# Editing a minibinder against a Fibrobacter NUDIX domain-containing protein

Target, a NUDIX domain-containing protein from Fibrobacter: MKKGEQMHVACGIAVSGENILICKRVQGGPYAGRWEFPTAVLDAGETLEESLERSFFERLSLNLEEFGRLGAFDSVCARGVRVHAFRVKCPDFSTVLSGYDDAKWVHIKKLERFPLIPDAVTLVNVLQKNIVFFPQ

Starting binder: SADRAERRAARIRKWLLKRGLSKEEREALKEMSAEELDALWAEVRRANGSSSDELFRIFKERLLELRAAQ

In silico complex, binder last:
Amino acid sequence: MKKGEQMHVACGIAVSGENILICKRVQGGPYAGRWEFPTAVLDAGETLEESLERSFFERLSLNLEEFGRLGAFDSVCARGVRVHAFRVKCPDFSTVLSGYDDAKWVHIKKLERFPLIPDAVTLVNVLQKNIVFFPQ
Amino acid sequence: SADRAERRAARIRKWLLKRGLSKEEREALKEMSAEELDALWAEVRRANGSSSDELFRIFKERLLELRAAQ
């Protein structure tokens, strides 16, 4: 990694009604066993949206349908990383996993019951303070 | 949009080709439009969800079935 260069990561918050998709990180890596919203590191030539499409398809076997930008923040989990968060829409199928240990559709009010990674806690706090992001 | 459907189809094609297809299966895949492939993926995923290997096997069977029915 080049000195001083900031990395950009897309993060997808998949919404189906009042339920939100969270994914359990695999064993053997950072934050093993904790839950997150799926992320994607950009491949060369990808937009942030395209990187999320790839990540959801490859890791969850889910195709994204819609995107809404939520904002960006500097990652608490990794120095030098900027997280770009999107509200995304996809079918609420059972997930077929590759790269996550588990995945669950969880009601927004129950997200705090899960051991979330710090970046996910940041996003939950933002989401719960801005109820207009989740139309009833 | 049409662009998203095309990207989804391209990812499905890549996923299938990476895992390996017979000549007949490859020919069947070439006959699928992006919209047809996207719809087939949704159909297979809605009905099946145990593993990537199972999805691959079922998707291949459906490709050949659709070709035979034309």

All structures and binding outcomes here are computed predictions, not measurements.

## Round 1: R8A, S52Q

Binder R8 touches target N63 and hydrogen-bonds to the L64 backbone, while S52 on helix 4 only grazes target S61 and V96. What if one shrinks and the other grows?

Result: The variant outperforms the start in silico and becomes the template, the design that receives further edits. A8 still meets N63, and binder R4 takes over the L64 bond, although R11 loses its salt bridge to target E53. Q52 hydrogen-bonds to S61 and rests against V96, so its longer reach may help.

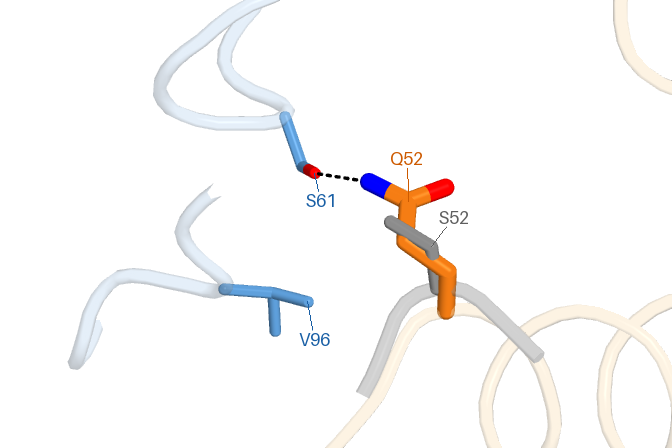
S52Q near target S61 and V96, with the old side chain gray, the new one orange and target residues blue. Each close-up shows one of several predicted models, with close polar atoms joined by dashes; the description keeps to bonds found in a majority of the models.

## Round 2: R19G, W41F, R45K

Binder R19 has no lasting target contact. On helix 3, W41 lies against target F57 and S61, and R45 hydrogen-bonds to the S61 and S94 backbones. How do smaller residues fare?

Result: This design scores below the template. K45 keeps those bonds and adds a salt bridge to target D92, but F41, lacking tryptophan's NH, drops its own bond to the S61 backbone. That loss, or glycine loosening helix 1, may be responsible.

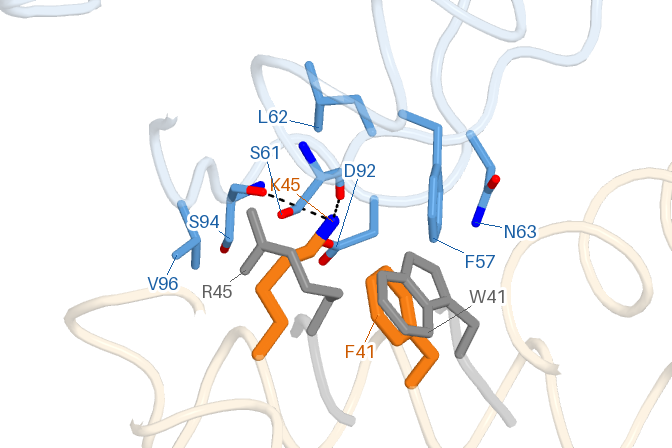
R45K and W41F with target F57, S61, D92 and S94.

## Round 3: R7H, A42F, R45W

Binder R7 forms a salt bridge with target E53, A42 skims F93, and R45 bonds to loop backbone. Can rings replace them?

Result: The set is predicted to be highly damaging, with no reliable placement on the target. Losing two long, positive side chains is a plausible cause.

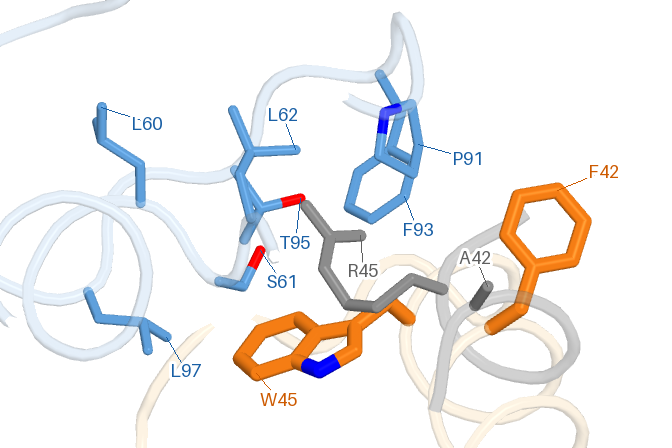
R45W and A42F near target S61, P91 and F93.

## Round 4: E6R, N48A, A69R

None of these binder residues, on helices 1, 3 and 4, touches the target consistently. Does changing them matter?

Result: The variant is superior by the score, and all three edits enter the template. The new residues make no steady contacts either, though binder R45 now reaches target L62 and the L60 backbone. Contacts do not clearly explain the gain; added positive charge or alanine's preference for helices might contribute.

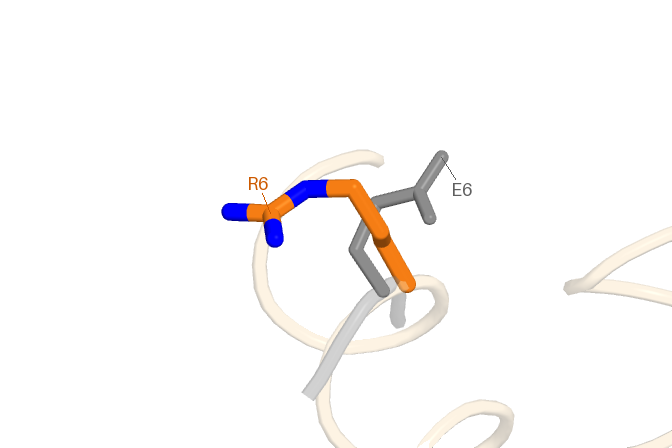
E6R, with no target residue close enough to draw.

## Round 5: R7H, S50L, S51L

Binder R7 pairs with target E53, and loop residues S50 and S51 brush target L97. What do histidine and two leucines do?

Result: Predicted binding is much worse, and the complex is uncertain. Histidine is short and mostly neutral, probably a poor partner for E53, and the leucines may disturb the loop.

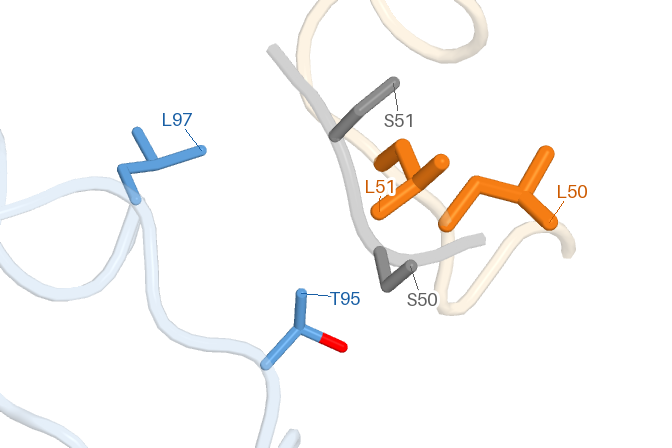
S50L and S51L beside target T95 and L97.

## Round 6: R11P, R45Q, S51L

Binder R11 bonds to the target's E50 backbone and lies along E53, R54 and F57. R45 bonds to the L60, S61 and T95 backbones, and S51 grazes L97. What follows from replacing all three?

Result: The design falls far below the template in score, without a dependable binding position. Proline probably distorts helix 1, and glutamine removes the charge at 45.

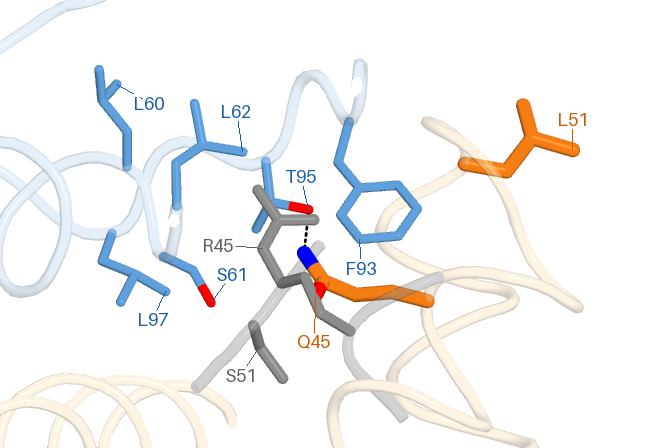
R45Q and S51L near target S61, F93 and L97.

## Round 7: R11L, W15M, R46K

Binder R11 spans target E50 to F57, W15 leans on F57, and R46 touches F93. How do leucine, methionine and lysine compare?

Result: They underperform badly in silico. L11 retains R54 and F57 but loses E50 and E53, M15 meets F57 and E58, and K46 has no steady partner. Hydrophobic contact alone seems insufficient at 11, though this round cannot separate the edits.

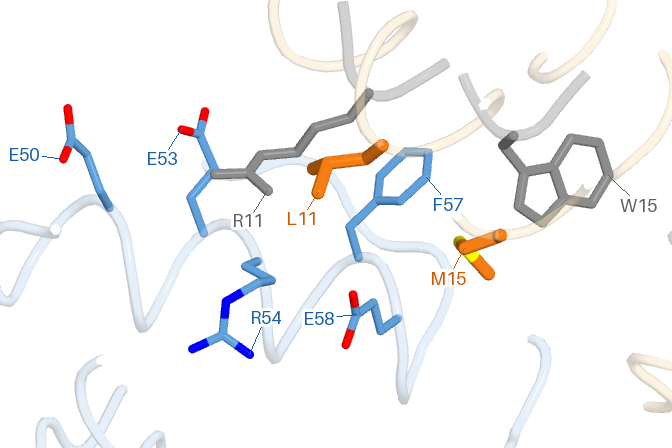
R11L and W15M with target E50, E53, R54, F57 and E58.

## Round 8: A8Y, R45T

Binder A8 touches target N63, while R45 reaches into the loops around S61 and T95. What happens when bulk moves from 45 to 8?

Result: The pair is inferior by the score. Y8 gains E53 and a bond to the L64 backbone, but T45 keeps only F93. Threonine is probably too short to reach the loop backbone.

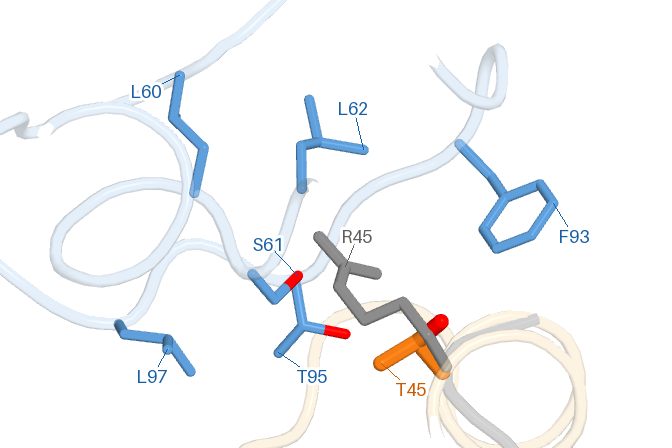
R45T near target L60, S61, F93 and T95.

## Round 9: W15G, S50Y

Binder W15 rests on target F57, and S50 lightly touches T95, V96 and L97. What if a ring leaves one site and another arrives at the second?

Result: The variant scores far below the template and cannot be docked with confidence. Glycine gives up the aromatic contact and may weaken helix 1, while tyrosine may crowd the loop.

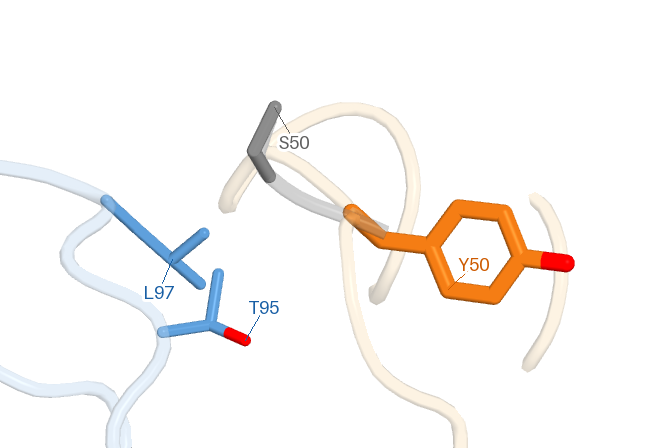
S50Y laid onto the earlier design's pose, near target T95 and L97.

## Round 10: R4W, D38L, R46N

Binder R4 touches target E65 and bonds to the L64 backbone, D38 skims N63, and R46 meets F93. How do uncharged replacements fare?

Result: The design is predicted to bind much worse. W4 touches E65 and P91 without the L64 bond, L38 remains marginal, and N46 hydrogen-bonds to S94. Binder W41 and R45 each lose a backbone bond, suggesting that helix 3 sits less well.

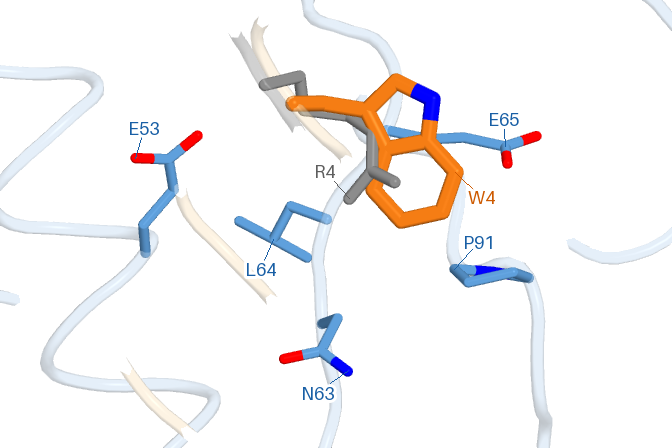
R4W with target L64, E65 and P91.

## Round 11: R7Y, A8L, S50T

Binder R7 pairs with target E53, A8 meets N63, and S50 grazes the T95 to L97 stretch. What do these substitutions bring?

Result: They are predicted to be very damaging, leaving the binding mode unresolved. Tyrosine cannot form the E53 salt bridge, which is one likely factor.

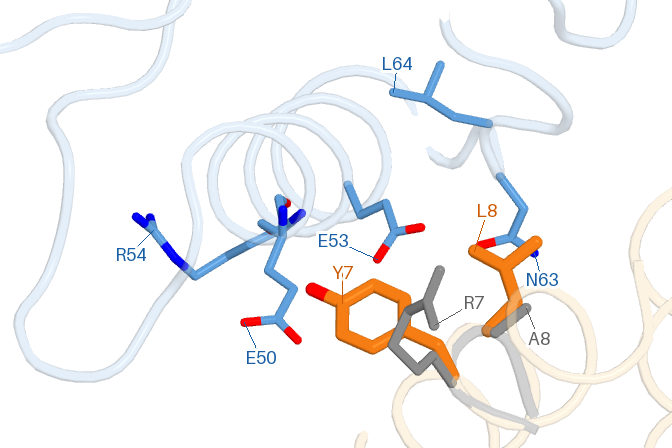
R7Y and A8L laid onto the earlier design's pose, near target E53 and N63.

## Round 12: R7Y, R46V, Q52N

Besides binder R7's bridge to target E53, R46 touches F93 and Q52 touches L97. How does R7Y fare alongside two shorter side chains?

Result: The variant is far inferior by the score, and no trustworthy complex emerges. Losing R7 is again a suspect, as is reduced reach at 46 and 52.

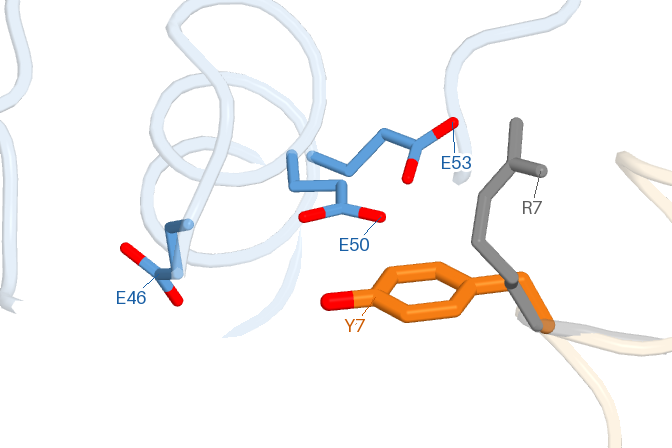
R7Y laid onto the earlier design's pose, near target E46, E50 and E53.

## Round 13: I12K, Q52Y, L55F

Binder I12 sits against target F57, Q52 meets L97, and L55 brushes S61 and L97. What do a lysine and two aromatics change?

Result: In silico the design underperforms heavily, with its position in doubt. Charge beside the nonpolar F57 may be costly, and the rings may crowd helix 4.

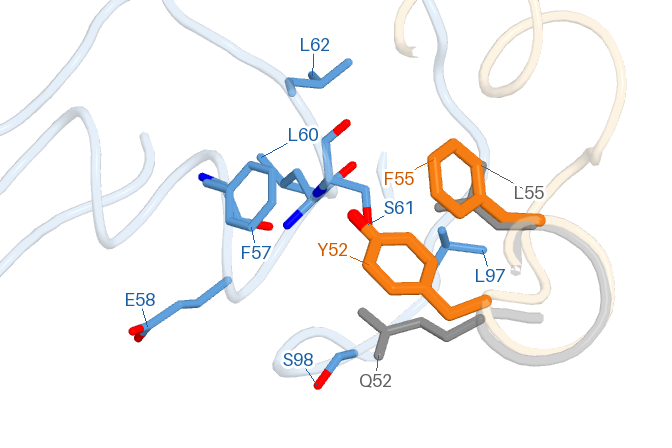
Q52Y and L55F laid onto the earlier design's pose, near target F57, S61 and L97.

## Round 14: R11Q, A42G, S50K

Binder R11 lies along the target helix bearing E50 and E53, A42 skims P91 and F93, and S50 grazes the loop at V96. What is the effect of editing them together?

Result: The score drops far below the template's, and the model finds no convincing arrangement. Glutamine lacks arginine's charge and length, and glycine may destabilize helix 3.

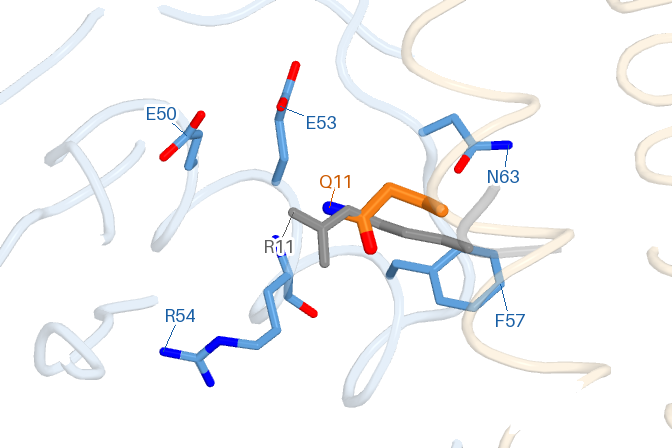
R11Q with target E50, E53, R54 and F57.

## Round 15: R4Y, A42R, R45K

Binder R4 touches target E65 and bonds to the L64 backbone, A42 skims P91 and F93, and R45 bonds to the L60, S61 and T95 backbones. How does this combination compare?

Result: It is predicted to be advantageous and becomes the template. Y4 lies across N63, L64, E65 and P91, and R42 meets P91 and D92. K45 bonds to the S61 and S94 backbones and, like binder R46, forms a salt bridge with D92. Binder R7 picks up the L64 bond, and R11 regains its E53 bridge.

Positive charge around D92 probably helps. R45K also appears in the lower-scoring round 2, so it cannot take the credit alone.

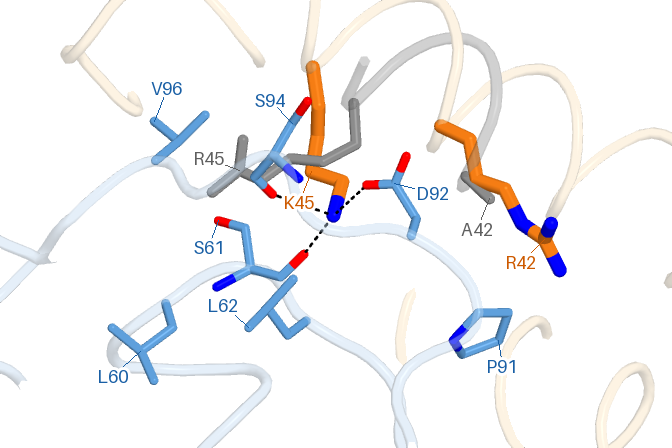
R45K and A42R with target S61, P91, D92 and S94.

## Round 16: R7D, L55V

Binder R7 engages target E53 and the L64 backbone, and L55 rests on V96. What do aspartate and valine do there?

Result: The pair is predicted to bind far worse. V55 keeps V96, but D7 places negative charge beside E53, and neighboring binder R11 loses E50 and R54. Repulsion is the likeliest reason.

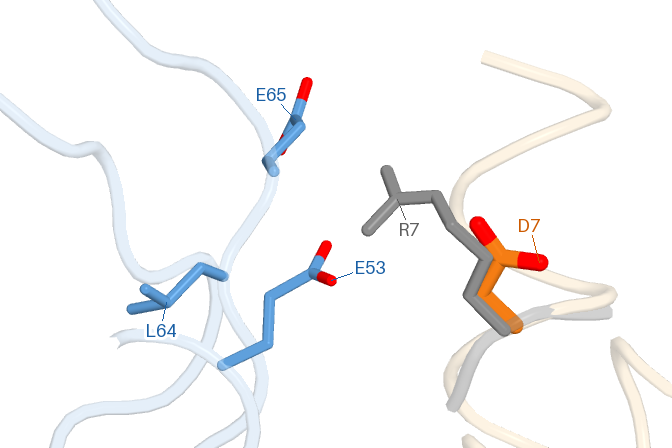
R7D near target E53, L64 and E65.

## The final design

The round 15 design is the best overall and scores far above the start, with a confidently predicted interface. It carries R4Y, E6R, R8A, A42R, R45K, N48A, S52Q and A69R.

Final binder: SADYARRAAARIRKWLLKRGLSKEEREALKEMSAEELDALWREVKRAAGSSQDELFRIFKERLLELRARQ

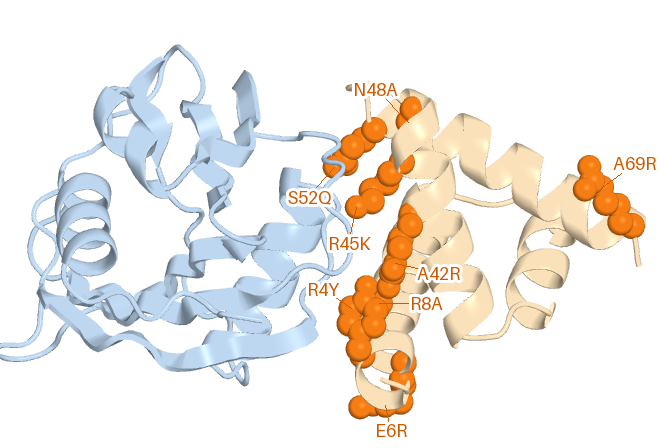
The final complex, with the target pale blue, the binder pale orange and side chains that differ from the start as orange spheres.

## What does this target want from a binder?

The predictions favor long, positive side chains facing the target's acidic residues: binder R7 and R11 at E53, and R42, K45 and R46 around D92. They also favor nonpolar cover for target F57 from binder I12, W15 and W41, with W41 and K45 bonding to loop backbone. At the edges, the best design has tyrosine at 4, a small residue at 8, glutamine at 52 and leucine at 55.

The predictions argue against replacing R7 or R11, especially with acid at 7, against uncharged residues at 45, and against glycine or proline within the helices. Every variant that alters the binder's loop serines, S50 or S51, also scores far lower. Because edits always come in groups, these preferences are inferences from patterns rather than isolated effects.